Student: The target is a serine/threonine-protein kinase from Mesangiospermae, possibly just one domain of it: MGIPQGTTSPKQPLSLTPFGEACLRFDLTAIHEILEKMGYKDDEGIANEVRYFIFDVLFAQIVKHVVLQMQDTLNSKKHGDSAFRAKDFTSAINHYTQFIDGGTMVSPTVYARRCLSYLMNDKPQEALGDAVQAQAVSPEWPTAFYLQAACLFSLGMESDAQQNLKDGTNLEAKKNKN

The starting minibinder is: MSKEELEEELIEALVELVNVVEKNPGSGKVSISEYIELVKYLAKVIMILMGRTGTKEELKEEIEFVKSIIKKIRQ

This is the structural model for those sequences.
């Protein structure tokens, strides 16, 4: 992942040219060369300040990378939602799986919609797994219980399904008293 | 708005902030040390989002703060 343009010169005596700043953003070799030219050794104060600056710049690149990964993950959800609205459940499952595998976000809604997509594709076992995950992520969400019930009905487990419907309606009634 | 919707809105605000900072390099509005402090703030917000530890009220506050920073950089 590339380093963004626009890292300004450090406050230290290191006043880098625009080319030097670009090198610092993208090239650990250039950073090493700068440290050598500054006499990067056990020179107190100055060496420590340069080390903290280099750490801060590298940390900034990591933080930016994570934000952009979160954007990609959120885009996967948006693509899944679009496929879901179009009733393209195979595509919805693929996009929602990309969201989950991205790992930077957790969404009970994604689990719920992948659950529904699996049910529409006649895969109730996989759907049940996602309904359970939706409940785990959002324990006081009646929809997760209703989804489990739908999956259990589809699996022929009517008694367990009825219990989940009861648990969901009880939870919904409890929330309405608040 | 649900907590999830607020989290998504905060992520979109963070993305916009990253983009604005990228497009305004060396404008004279942000020193390198100010940029580093902003990045430390972003790391804090990322940890809140990944851990899902923000309340709705906290998420709303962070969204408004990020938007205020974007506005300052664009002015």
């Amino acid at each position: 992942m590339g380093i963004p343009q626009g890292t300004t010169s450090p406050k230290q005596p290191l006043s880098l040219t625009p080319f030097g700043e670009a090198c610092l953003r993208f090239d650990l070799t250039a950073i090493h060369e700068i440290l050598e030219k500054m006499g990067y050794k056990d020179d107190e104060g100055i060496a420590n300040e340069v080390r903290y600056f280099i750490f801060d710049v590298l940390f900034a690149q990591i933080v930016k990378h994570v934000v952009l990964q979160m954007q990609d993950t959120l885009n996967s959800k948006k693509h899944g939602d679009s496929a879901f609205r179009a009733k393209d459940f195979t595509s919805a499952i693929n996009h929602y799986t990309q969201f989950i595998d991205g790992g930077t976000m957790v969404s009970p809604t994604v689990y719920a919609r992948r659950c529904l997509s699996y049910l529409m594709n006649d895969k109730p076992q996989e759907a049940l797994g996602d309904a359970v995950q939706a409940q785990a992520v959002s324990p006081e969400w009646p929809t997760a219980f209703y989804l489990q019930a739908a999956c259990l009905f589809s699996l022929g487990m009517e008694s367990d399904a009825q219990q989940n419907l009861k648990d969901g309606t009880n939870l919904e009634a409890k929330k309405n008293k608040n | 708005m649900s907590k999830e919707e607020l989290e998504e809105e905060l992520i979109e605000a963070l993305v916009e902030l990253v983009n604005v900072v990228e497009k305004n390099p060396g404008s004279g509005k942000v020193s390198i040390s100010e940029y580093i402090e902003l990045v430390k703030y972003l790391a804090k917000v990322i940890m809140i989002l990944m851990g899902r530890t923000g309340t709705k009220e906290e998420l709303k506050e962070e969204i408004e703060f990020v938007k205020s920073i974007i506005k300052k950089i664009r002015q």

Tutor: All structures here are computed, and each change in binding reflects how a prediction model rates that variant's interface, not a measurement.

Student: With the starting design as the template, what happens with proline in place of Val15, aspartate in place of Glu22, valine in place of Ile32 and threonine in place of Ile46?

Tutor: The variant is a poorer predicted binder. On the binder's second helix, Val32 loses the target's Thr7 and Phe53, while Thr46 keeps the target's Val66 but not Val63 or Val67. On the first helix, the replacements keep their partners, though proline tends to distort a helix. The binder shifts, and no single replacement can be blamed.

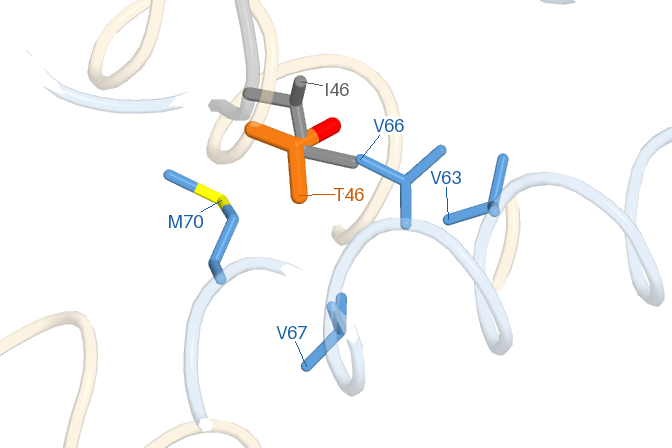
Threonine in place of Ile46 near the target's Val63, Val66 and Val67, with the old side chain gray, the new one orange and target residues blue. Each close-up shows one of several predicted models, with close polar atoms joined by dashes; a bond that most other predictions lack is treated as absent in the text.

Student: What about leucine in place of Ile32, arginine in place of Ile36, isoleucine in place of Leu42 and alanine in place of Ile46?

Tutor: Together they are predicted to be harmless, but no improvement, so the template stays. Leu32 loses its hold on the target, and Ala46 only grazes the target's Val66 and Met70. Ile42 still rests on the target's Val63, and Arg36 adds a salt bridge to its Asp56. Gains may offset losses in the shifted pose.

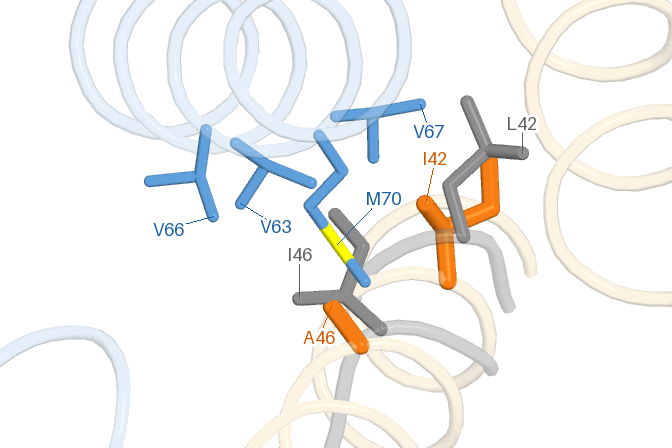
Alanine in place of Ile46 and isoleucine in place of Leu42, with the target's Val63, Val66, Val67 and Met70.

Student: And histidine in place of Val15, glutamine in place of Ser31, leucine in place of Val39 and glutamine in place of Met50?

Tutor: The calculation strongly disfavors this variant and finds no reliable binding arrangement. In the template, Val15 meets the target's Gln71, Met50 meets its Met70, and Ser31 has no lasting contact. Val39 fits against the target's Phe59, Ala60 and Val63, where a longer leucine might be crowded.

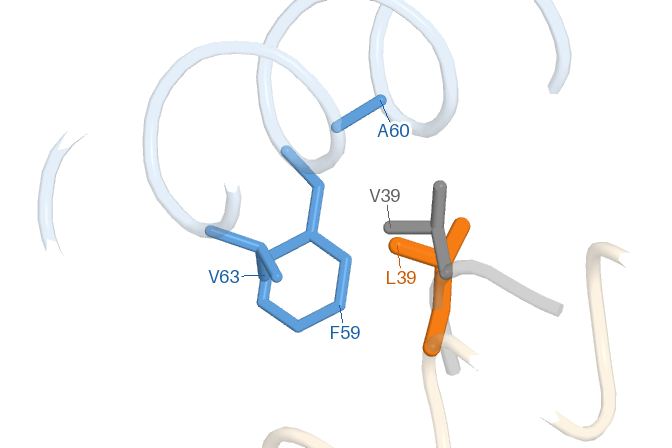
Leucine in place of Val39, overlaid on the template's pose beside the target's Phe59, Ala60 and Val63.

Student: What does aspartate in place of Glu4 do alone?

Tutor: It is predicted to impair binding. Glu4, early in the first helix, hydrogen-bonds to the target's Ser107 and Thr109. Asp4 keeps the Ser107 bond and touches the target's Pro108, but loses Thr109. The binder shifts, and its Arg52 gains a bond to the backbone of the target's Val106. Since the charge is unchanged, reach probably matters.

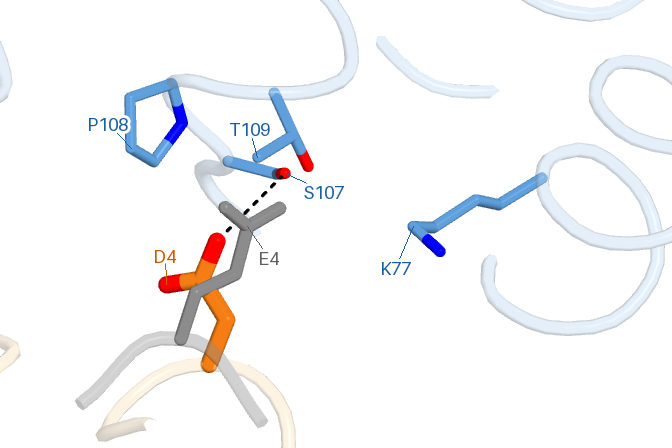
Aspartate in place of Glu4, with the target's Lys77, Ser107, Pro108 and Thr109.

Student: Suppose we have threonine in place of Ile32, aspartate in place of Tyr35, lysine in place of Ile36 and leucine in place of Ala43?

Tutor: Predicted binding is about the same, and the template is kept. As the binder shifts, positions 32, 35 and 36 lose their packing on the target, including Phe53, Ala60 and Asp56. Position 43 trades the target's Phe59 for a faint touch on Val63. The contacts don't explain why this costs so little.

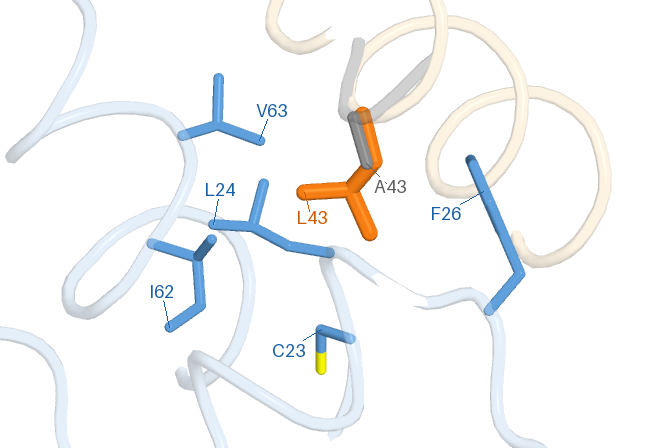
Leucine in place of Ala43, with the old binder overlaid on the new pose, near the target's Phe26, Ile62 and Val63.

Student: How about methionine in place of Glu8?

Tutor: The modelled interface deteriorates. Glu8 lies against the target's Leu74 and forms a salt bridge with its Lys77. Methionine keeps the Leu74 packing but cannot pair with a charge, and the binder adopts a different pose. That suggests an acid here helps position the first helix.

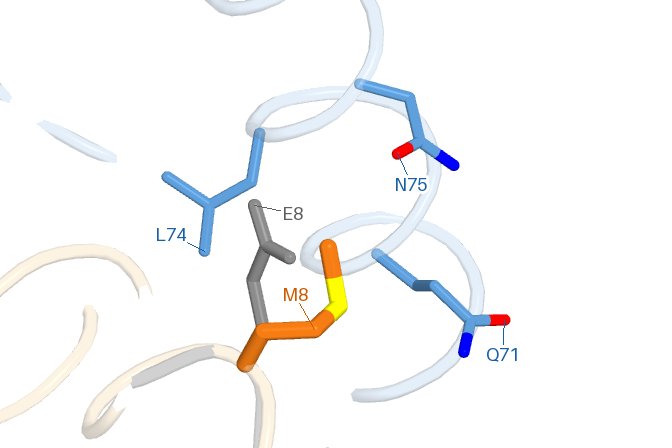
Methionine in place of Glu8, with the old binder overlaid on the new pose, near the target's Gln71, Leu74 and Asn75.

Student: Then serine in place of Glu4, arginine in place of Glu8, leucine in place of Val39 and methionine in place of Leu49?

Tutor: This is a much poorer predicted binder, with no dependable pose. Serine may be too short for Glu4's hydrogen bonds, and Arg8 would bring a positive charge toward the target's Lys77. Leu49's packing on the target's Met70 could change too. Leucine at 39 is again a suspect, but is not isolated.

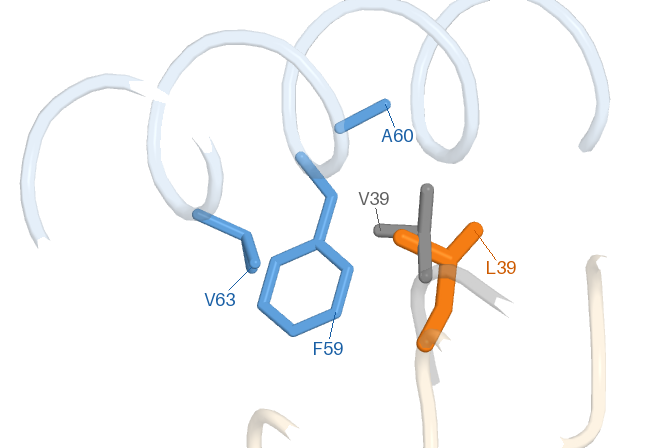
Leucine in place of Val39, laid onto the template's pose with the target's Phe59, Ala60 and Val63.

Student: What comes of arginine in place of Glu4, methionine in place of Glu12, alanine in place of Val15 and alanine in place of Glu22?

Tutor: They are predicted to be very harmful, leaving the binder's placement uncertain. The template's Glu12 and Glu22 form salt bridges with the target's Lys78 and Lys64, respectively, which neither replacement can make. Position 4 also reverses charge, and position 15 offers less bulk to the target's Gln71. Stripping acids from this helix plausibly spoils its match to the lysines.

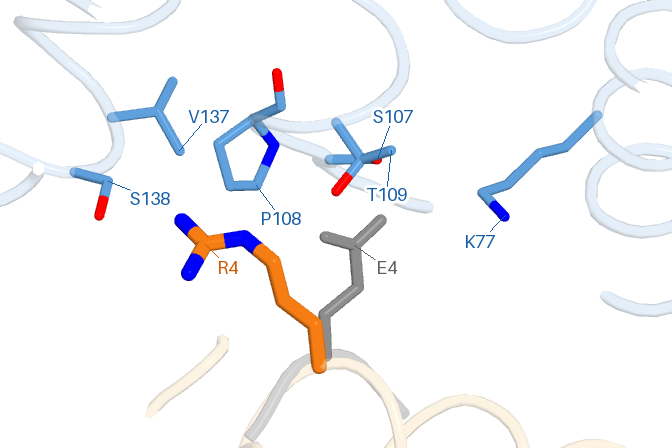
Arginine in place of Glu4, overlaid on the template's pose near the target's Lys77, Ser107 and Thr109.

Student: And asparagine in place of Glu4, serine in place of Glu22, valine in place of Ser33 and asparagine in place of Lys40?

Tutor: The calculation disfavors them. In a shifted pose, Asn4 bonds to the backbone of the target's Val106 instead of to Ser107 and Thr109. Ser22 gives up the salt bridge and just brushes the target's Lys64. Positions 33 and 40 make little or no contact either way, so the lost acids are the likelier cause.

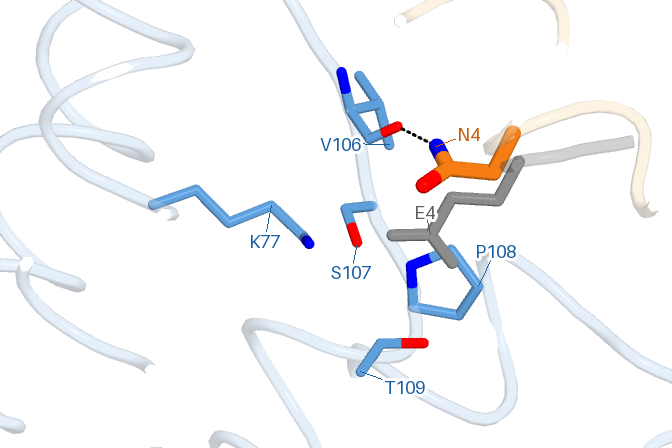
Asparagine in place of Glu4, with the target's Val106, Ser107, Pro108 and Thr109.

Student: What about methionine in place of Leu42?

Tutor: The modelled interface improves, and this variant becomes the template. Met42, on the second helix, packs against the target's Val63 just as leucine does. The binder shifts, however, and its Val15 gains contact with the target's Val67. Flexible, unbranched methionine may let both helices settle better on this hydrophobic surface.

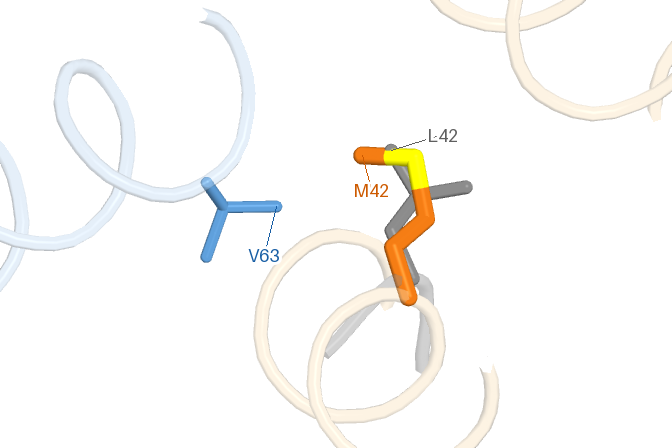
Methionine in place of Leu42, beside the target's Val63.

Student: On that template, what of aspartate in place of Glu4, arginine in place of Leu14, threonine in place of Val18 and tyrosine in place of Arg52?

Tutor: Predicted binding is greatly impaired, and no trustworthy pose emerges. Leu14 and Val18 both lie on the target's Val67, which seems an unsuitable partner for charged or polar groups. Tyrosine may also lose the bond from Arg52, in a binder loop, to the backbone of the target's Val106. Aspartate at 4 is already disfavored by itself.

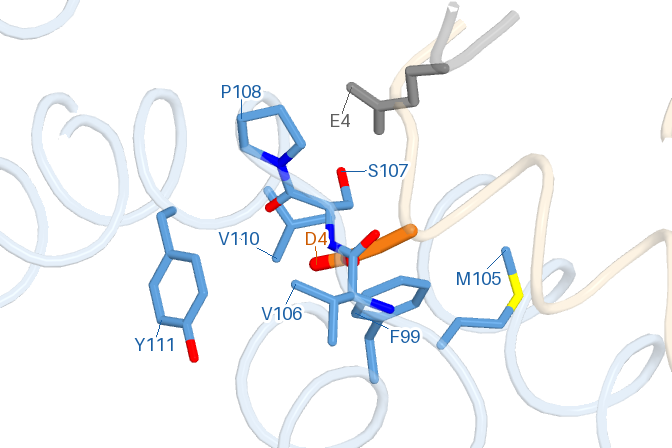
Aspartate in place of Glu4, overlaid on the template's pose near the target's Val106, Ser107 and Pro108.

Student: And asparagine in place of Glu4 on its own?

Tutor: That makes a poorer predicted binder. The hydrogen bonds to the target's Ser107 and Thr109 disappear, and in the shifted pose Asn4 only skims the target's loop and neighboring Pro108. Being shorter and neutral, it apparently cannot do glutamate's job.

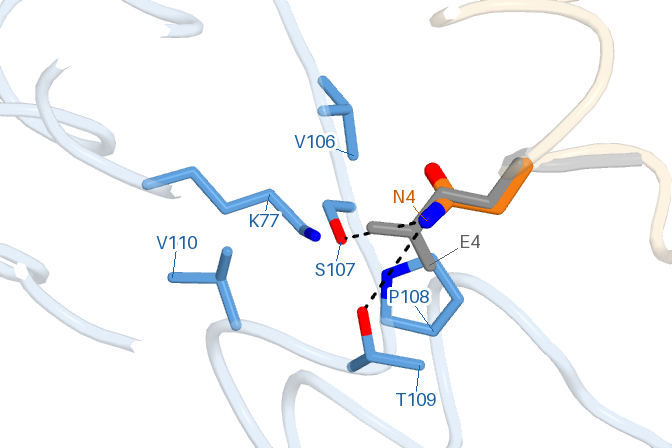
Asparagine in place of Glu4, near the target's Lys77, Val106, Ser107, Pro108 and Thr109.

Student: What happens with leucine in place of Glu8, isoleucine in place of Leu14, tyrosine in place of Glu22 and tryptophan in place of Arg52?

Tutor: The modelled interface deteriorates sharply, with no credible placement for the binder. Leu8 and Tyr22 cannot form salt bridges with the target's Lys77 and Lys64, which may account for much of it. The template's contacts from Leu14 to the target's Val67 and from Arg52 to its Val106 could also suffer.

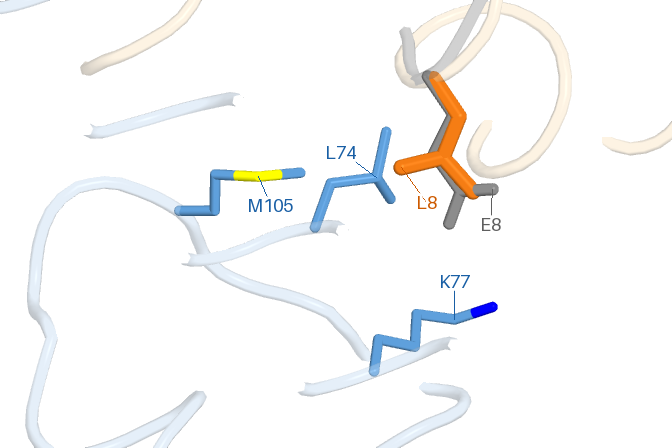
Leucine in place of Glu8, overlaid on the template's pose with the target's Leu74, Lys77 and Met105.

Student: What does arginine in place of Ile36 do alone?

Tutor: It leaves predicted binding essentially unchanged and is not carried forward. Arg36 keeps the packing on the target's Asp56 and adds a salt bridge, while the binder's Arg52 stops packing on the target's Val106. An extra charge pair evidently need not bring a net gain.

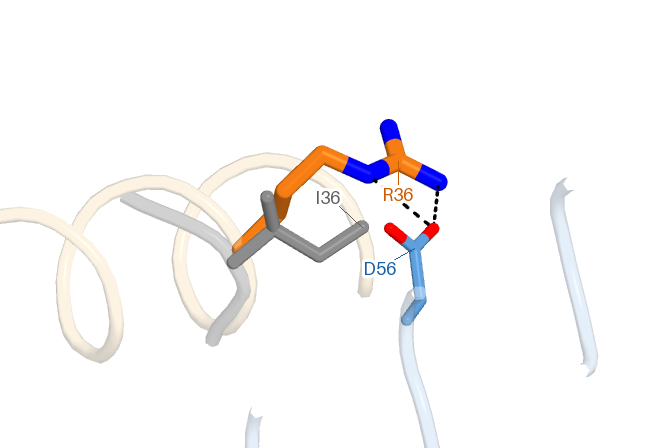
Arginine in place of Ile36, with the old binder overlaid on the new pose, beside the target's Asp56.

Student: And aspartate in place of Glu8, threonine in place of Ile11, aspartate in place of Glu22 and glutamine in place of Met50?

Tutor: The calculation favors this variant, which becomes the template. Asp8 and Asp22 preserve the salt bridges to the target's Lys77 and Lys64. Thr11 keeps the target's Met70 and Met105 and adds Leu74. Gln50 exchanges packing on Met70 for a hydrogen bond to the backbone of the target's Thr104. The binder shifts, and its Glu4 also pairs with Lys77. Shorter side chains may seat the first helix more snugly, but the credit belongs to the set: Asp22 and Gln50 each also appear in a disfavored variant.

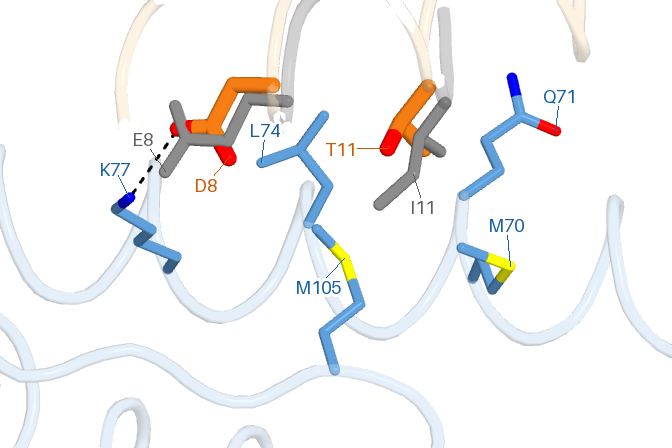
Threonine in place of Ile11 and aspartate in place of Glu8, with the target's Met70, Leu74, Lys77 and Met105.

Student: Which design is best overall?

Tutor: That one, which also carries Met42. It is a far better predicted binder than the start, with a confidently modelled interface. Its sequence is: MSKEELEDELTEALVELVNVVDKNPGSGKVSISEYIELVKYMAKVIMILQGRTGTKEELKEEIEFVKSIIKKIRQ

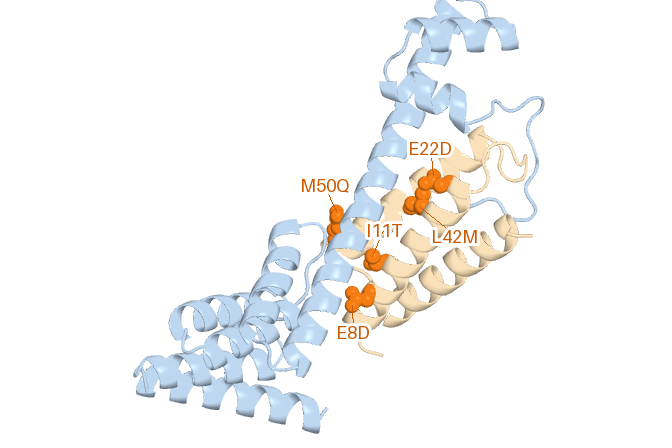
The final complex, with the target pale blue, the binder pale orange and side chains that differ from the start as orange spheres.

Student: So what does this target want from a binder?

Tutor: The predictions favor an acidic first helix. Position 4 prefers glutamate, which reaches the target's Ser107, Thr109 and Lys77. Acids at 8, 12 and 22 meet the target's Lys77, Lys78 and Lys64, with aspartate serving at 8 and 22.

They also favor hydrophobic side chains over the target's helical stretch from Phe59 to Met70. The best design uses valines at 15, 18 and 39, methionine at 42, isoleucine at 46 and leucine at 49, with Met42 the only gain shown alone. Threonine at 11 and glutamine at 50 fit as part of a set, while positions 32, 35 and 36 seem forgiving.

The predictions argue against shortening Glu4 or removing the first helix's negative charges. Leucine at 39, proline at 15 and polar side chains at 14 and 18 also warrant caution, though they appear only alongside other replacements.